The surface this nanobody covers on the chaperone NapD, from Rhodospirillales, is one face of a helix and the strands beside it, where hydrophobic side chains lie among acidic ones. Nothing here comes from a binding experiment: structures and outcomes alike are predictions.

Target sequence: MLEGKQSIISRSRRAFIRGRTPHVASLLVQAWPDGIVATEAALNAIPGVESHGAAGPGKLIVTIDVDDDTGLVEAVSRIEAAKGVITVSLVYHQMDEGDAS

Starting nanobody: EVQLVESGGGVVQPGGSLRLSCVASRIDVSKNVMAWYRQTPGNQRDWLATIFRLGLLLYADSVKGRFTVSRDNAKNTVYLQMNSLRPEDTALYYCRDLTNDYWGQGTLVTVSS

Residues are numbered sequentially along each chain, not by an antibody scheme. Every substitution is in the binder, and each mutant is compared with the reference, the best design so far.

## Mutant 1

Q: Val33 in CDR1 grazes target Ser77. With p.Val33Ile, is predicted binding tightened or loosened?

A: Seemingly neither. The longer isoleucine rests against Ser77, but extra hydrocarbon beside a small polar residue apparently earns little. The reference stands.

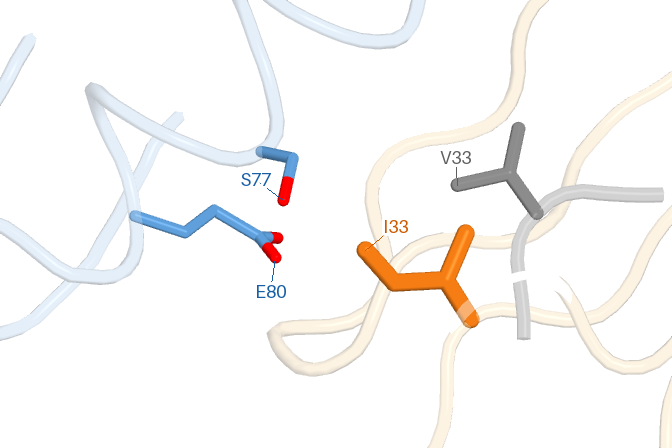
p.Val33Ile near target Ser77 and Glu80, with the old side chain gray, the new one orange and target residues blue. These views use one predicted model apiece and draw its polar contacts as dashes; the discussion ignores those that don't recur across predictions.

## Mutant 2

Q: Val33 skims target Ser77, CDR2's Leu57 brushes target Leu90, and CDR3's Asp101 has no steady partner. Do p.Val33Ile, p.Leu57Pro and p.Asp101Asn together hurt or help?

A: They hurt predicted binding badly, and the binder cannot be placed reliably. Ile33 was tolerated alone. Proline, which restricts the backbone and removes its hydrogen-bond donor, may distort CDR2, but it is not tested separately.

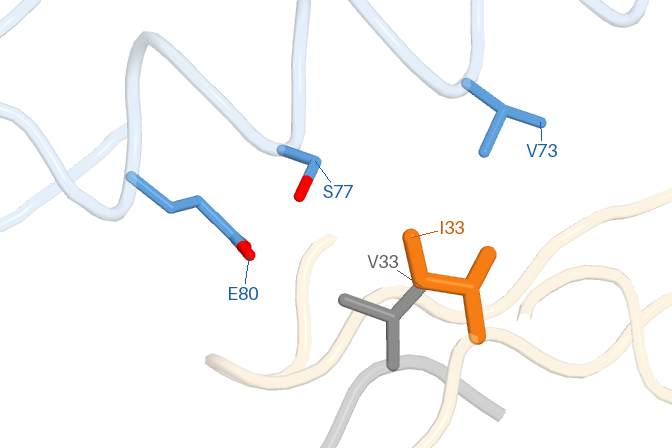
p.Val33Ile with target Val73, Ser77 and Glu80.

## Mutant 3

Q: Asp101 makes no lasting contact with the target. Does p.Asp101Asn alone make the nanobody bind better?

A: No, predicted binding stays about the same. Asparagine finds no partner either, so this charge seems unimportant. That adds to the suspicion on Pro57 in the previous mutant.

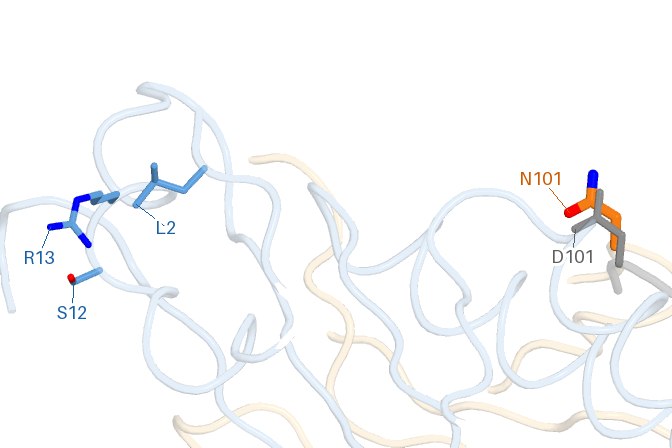
p.Asp101Asn with target Leu2, Ser12 and Arg13.

## Mutant 4

Q: In CDR2, Phe52 lies on target Val73, Val76 and Glu80, and Leu58 on target Leu72 and Leu90. CDR3's Arg96 has no stable contact. With p.Phe52Leu, p.Leu58Tyr and p.Arg96Ser, is binding tightened or loosened?

A: Greatly loosened, the prediction suggests, with no dependable binding arrangement. Two hydrophobic contact residues change shape at once, and this mutant cannot apportion the blame.

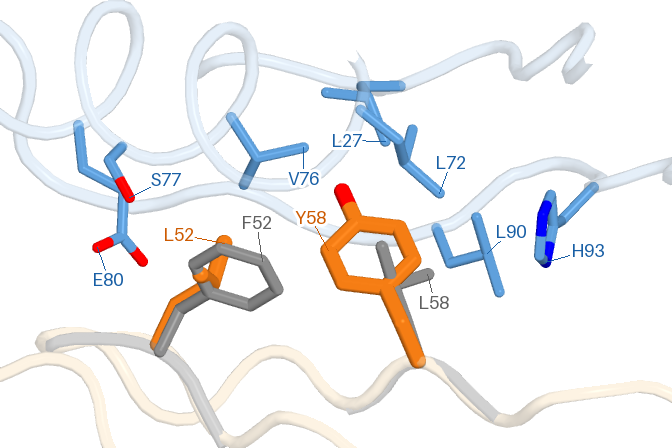
p.Leu58Tyr and p.Phe52Leu, laid onto the earlier design's pose, near target Leu72, Val76, Glu80 and Leu90.

## Mutant 5

Q: CDR2's Leu54 sits against target Glu80 and Thr87, and its backbone hydrogen-bonds to Glu80. Does p.Leu54Lys hurt or help?

A: It hurts predicted binding, and the binder's placement becomes uncertain. A positive charge near glutamate sounds attractive, but flexible lysine probably fills this spot less well than leucine does.

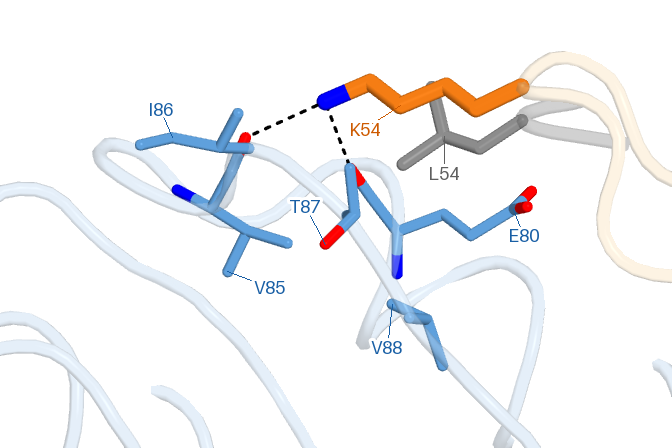
p.Leu54Lys with target Glu80, Val85, Thr87 and Val88.

## Mutant 6

Q: Phe52 covers Val73, Val76 and Glu80 on the target helix. Does p.Phe52Leu by itself improve binding?

A: No, the mutant is predicted to bind far worse, and no convincing complex emerges. Leucine is hydrophobic too, so the ring's broad, flat shape seems to matter. This substitution alone could account for mutant 4.

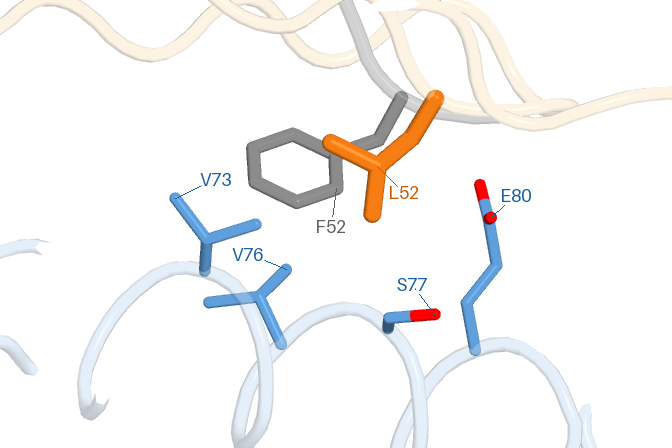
p.Phe52Leu with target Val73, Val76, Ser77 and Glu80.

## Mutant 7

Q: Leu58 touches target Leu72 and Leu90. With p.Leu58Ile, is binding tightened or loosened?

A: Tightened, by the look of the model, and this becomes the reference. Ile58 keeps Leu72 and trades Leu90 for target His93. The binder's Trp47 gains target His23, Tyr59 forms a backbone hydrogen bond to His93, and Asp61 bonds to the backbone of target Met95, while Leu56 leaves target Val76. Moving the branch nearer the backbone may let this stretch settle against the target strand.

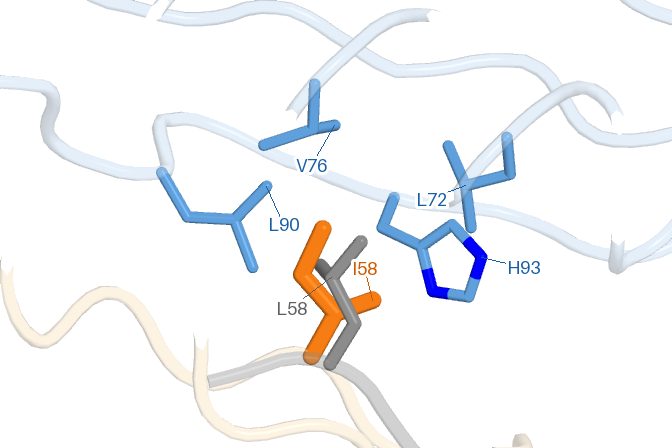
p.Leu58Ile with target Leu72, Val76, Leu90 and His93.

## Mutant 8

Q: CDR1's Asn32 has no steady partner, Leu57 brushes target Leu90, and Ile58 meets target Leu72 and His93. Do p.Asn32Ser, p.Leu57Gln and p.Ile58Leu hurt or help?

A: They hurt considerably, as modelled. Ser32 finds no partner, Gln57 still only skims Leu90, and Leu58 swaps His93 for Leu90. The binder's Arg53 loses its hydrogen bond to the target Glu80 backbone. Undoing Ile58 probably contributes, though the other substitutions may too.

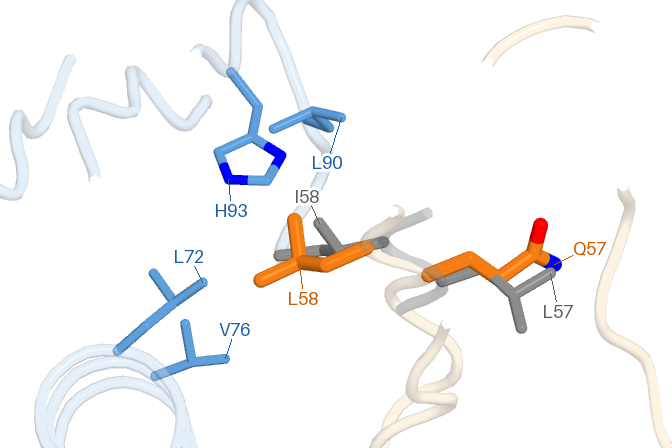
p.Ile58Leu and p.Leu57Gln with target Leu72, Val76, Leu90 and His93.

## Mutant 9

Q: Phe52 covers the target helix, neighbouring Arg53 hydrogen-bonds with target Glu80, and Ile58 meets target Leu72 and His93. Do p.Phe52Met, p.Arg53Asn and p.Ile58Val give better binding?

A: No, predicted binding is much worse, without a trustworthy pose. The mutant gives up a ring, a positive charge near Glu80 and some hydrophobic bulk, and their effects cannot be separated.

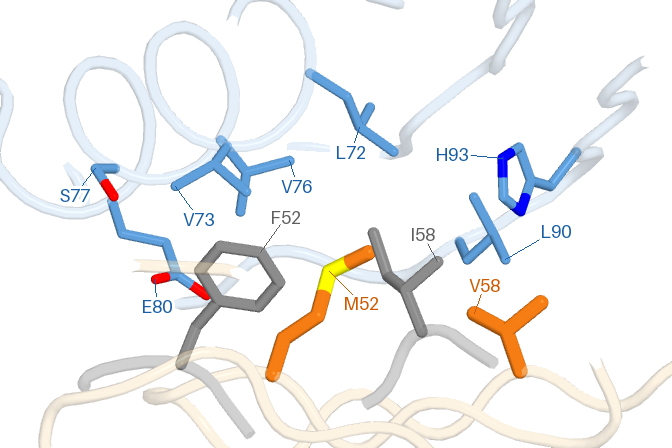
p.Phe52Met and p.Ile58Val near target Leu72, Val73, Val76, Glu80 and His93.

## Mutant 10

Q: Val33 grazes target Val73 and Ser77, CDR2's Tyr59 makes a backbone hydrogen bond to target His93, and CDR3's Leu98 touches Val73. With p.Val33Pro, p.Tyr59His and p.Leu98Trp, is binding tightened or loosened?

A: Tightened, according to the prediction, and all three enter the reference. Pro33 rests on Val73, Trp98 spans Val73 and target Glu74, and Ile58 picks up target Leu90. His59 only brushes His93. Fuller burial of Val73 by two rings is a plausible reason, but no single substitution can claim the gain.

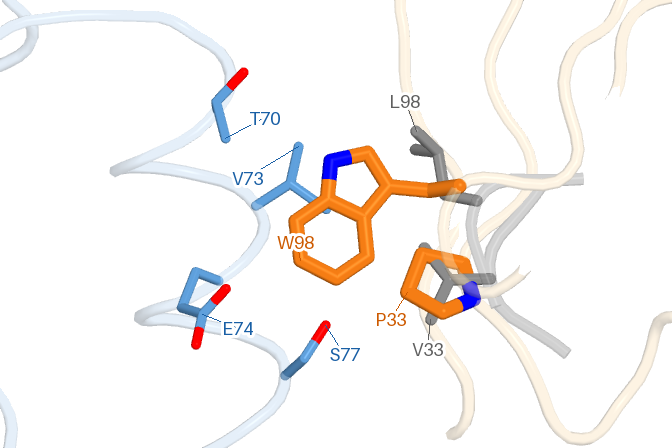
p.Leu98Trp and p.Val33Pro with target Thr70, Val73, Glu74 and Ser77.

## Mutant 11

Q: Leu54 leans on target Glu80 and hydrogen-bonds to it through the backbone. Does p.Leu54Val hurt or help?

A: It hurts predicted binding sharply. Val54 keeps both interactions, but the binder's Leu56 loses target Val88. Taken with the lysine result, this suggests that leucine's particular length and shape help seat the loop.

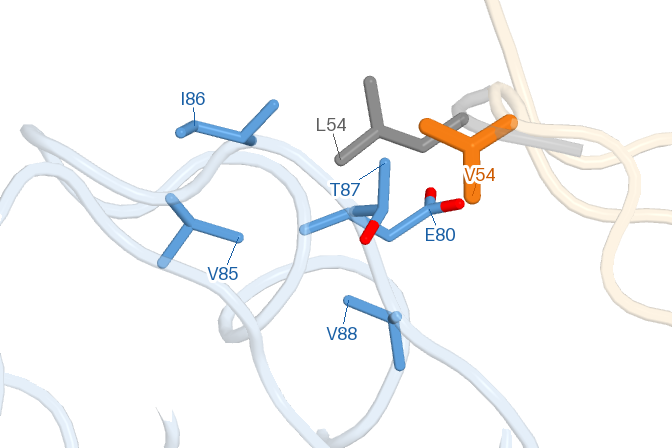
p.Leu54Val with target Glu80, Val85, Thr87 and Val88.

## Mutant 12

Q: Leu57 makes only glancing contact with target Leu90. Does p.Leu57Phe make the nanobody bind better?

A: Yes, predicted binding goes up, and Phe57 joins the reference. The contacts do not explain why: the ring hardly reaches Leu90, and the binder's Trp98 loses target Glu74. Support for CDR2's own conformation is one possibility.

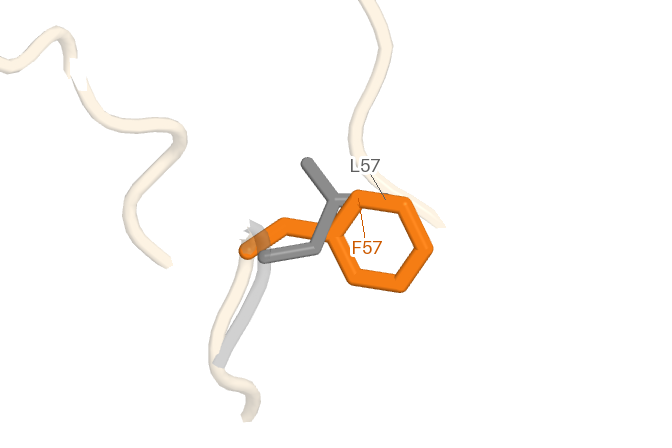
p.Leu57Phe, with no target residue close enough to be drawn.

## Mutant 13

Q: CDR2's Leu56 lies along target Val88, Ser89 and Leu90. With p.Leu56Met, is binding tightened or loosened?

A: Seemingly neither, in the model, so Leu56 stays. Methionine keeps those partners and also reaches target Leu27 and Val76. Its greater flexibility may offset the extra packing.

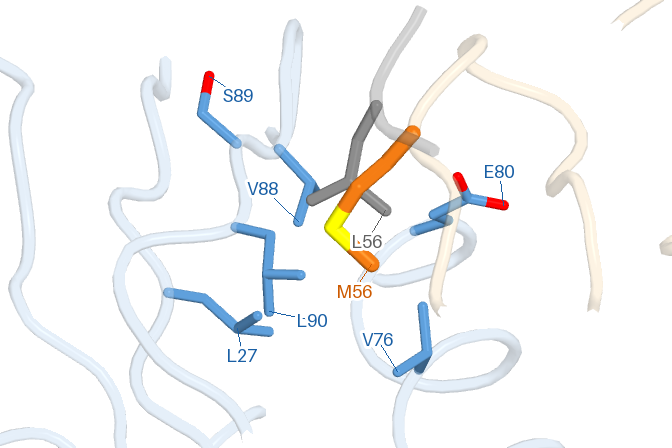
p.Leu56Met with target Leu27, Val76, Val88, Ser89 and Leu90.

## Mutant 14

Q: Ile58 meets target Leu72, Leu90 and His93, His59 brushes His93, and Trp98 covers target Thr70 and Val73. Do p.Ile58Leu, p.His59Tyr and p.Trp98Leu hurt or help?

A: These returns to the starting residues hurt predicted binding severely. Leu58 loses His93, Leu98 loses Thr70, and Tyr59 only skims target His93 and Met95. The binder's Thr50 also leaves Val73, Leu56 leaves target Val88, and Asp61 loses its bond to the Met95 backbone. The fit appears to slacken broadly, with no one reversal singled out.

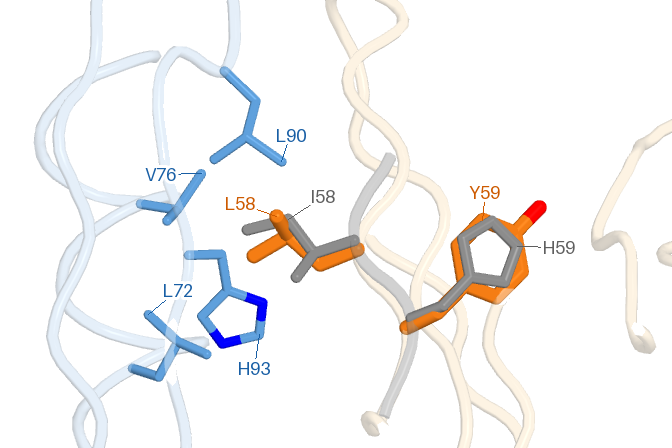
p.Ile58Leu and p.His59Tyr with target Leu72, Val76, Leu90 and His93.

## Mutant 15

Q: Phe52 still spans target Val73, Val76 and Glu80. Does p.Phe52Tyr improve binding?

A: No, predicted binding falls a long way. Tyr52 keeps the valines but loses Glu80. The binder's Tyr37 gains a hydrogen bond to target Asp69, while Leu56 and Lys64 lose their packing on target Val88 and His93, respectively. The added hydroxyl may fit poorly and shift the binder.

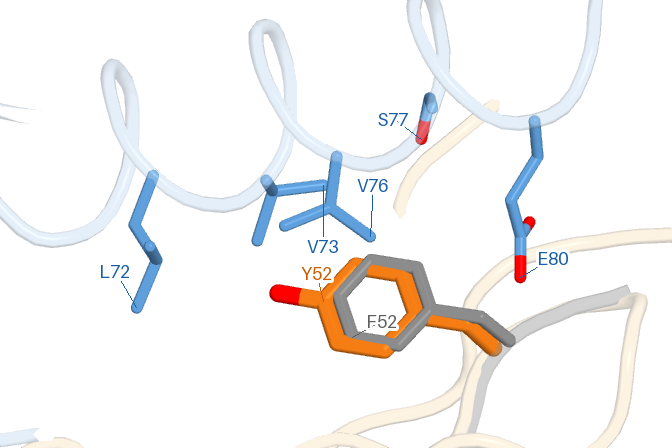
p.Phe52Tyr with target Leu72, Val73, Val76, Ser77 and Glu80.

## Mutant 16

Q: Phe52 has the same three helix partners as in the starting design. With p.Phe52Leu on the present reference, is binding tightened or loosened?

A: Much loosened, going by the prediction, and again no reliable complex forms. The gains elsewhere apparently cannot replace this ring.

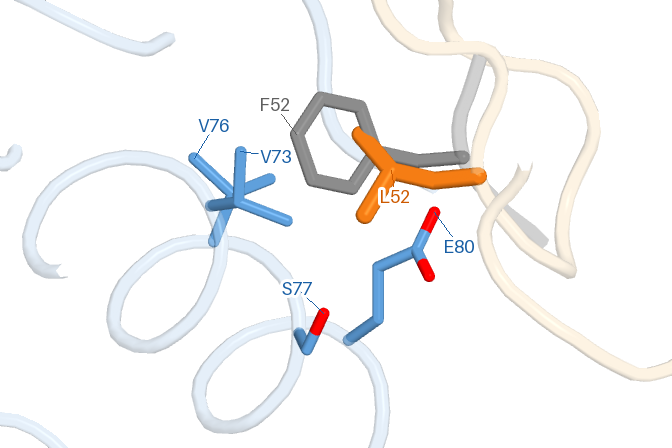
p.Phe52Leu with target Val73, Val76, Ser77 and Glu80.

## The resulting design

The best design is mutant 12, carrying p.Val33Pro, p.Leu57Phe, p.Leu58Ile, p.Tyr59His and p.Leu98Trp. It is predicted to bind far better than the starting nanobody, with a confidently modelled interface.

Final sequence: EVQLVESGGGVVQPGGSLRLSCVASRIDVSKNPMAWYRQTPGNQRDWLATIFRLGLFIHADSVKGRFTVSRDNAKNTVYLQMNSLRPEDTALYYCRDWTNDYWGQGTLVTVSS

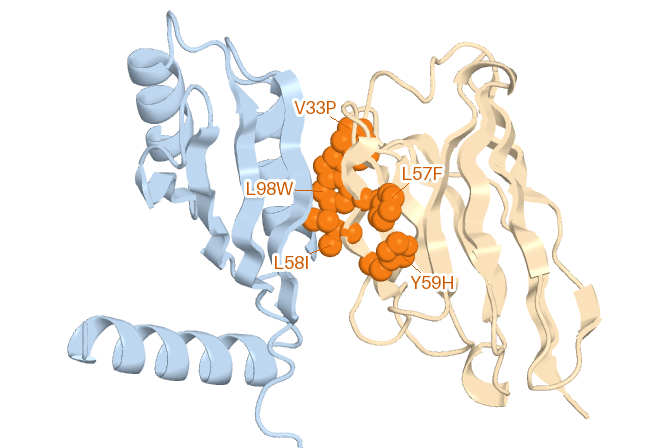
The whole final complex, with the target pale blue, the binder pale orange and side chains that differ from the start as orange spheres.

## What this target wants

On the helix, the predictions favor phenylalanine at binder position 52, across target Val73, Val76 and Glu80. Binder Pro33, Thr50 and Trp98 further enclose Val73, although Pro33 and Trp98 are supported only as a group with His59. Target Glu80 takes hydrogen bonds from Arg53 and the backbone of Leu54.

Toward the strands, they favor hydrophobic side chains of particular shapes: leucine at 54, leucine or methionine at 56, and isoleucine at 58 against target Leu72, Leu90 and His93. Phenylalanine is preferred at 57 despite little contact. The framework takes part too, with Trp47 on target His23, Asp69 and Leu72, Ala60 and Asp61 on target Met95, and Lys64 hydrogen-bonding to His93.

The predictions argue against leucine or tyrosine at 52, lysine or valine at 54, and a return to leucine at 58. Proline and glutamine at 57 are suspect, but appear only in combinations. Extra contacts alone, as with Ile33 and Met56, need not improve predicted binding.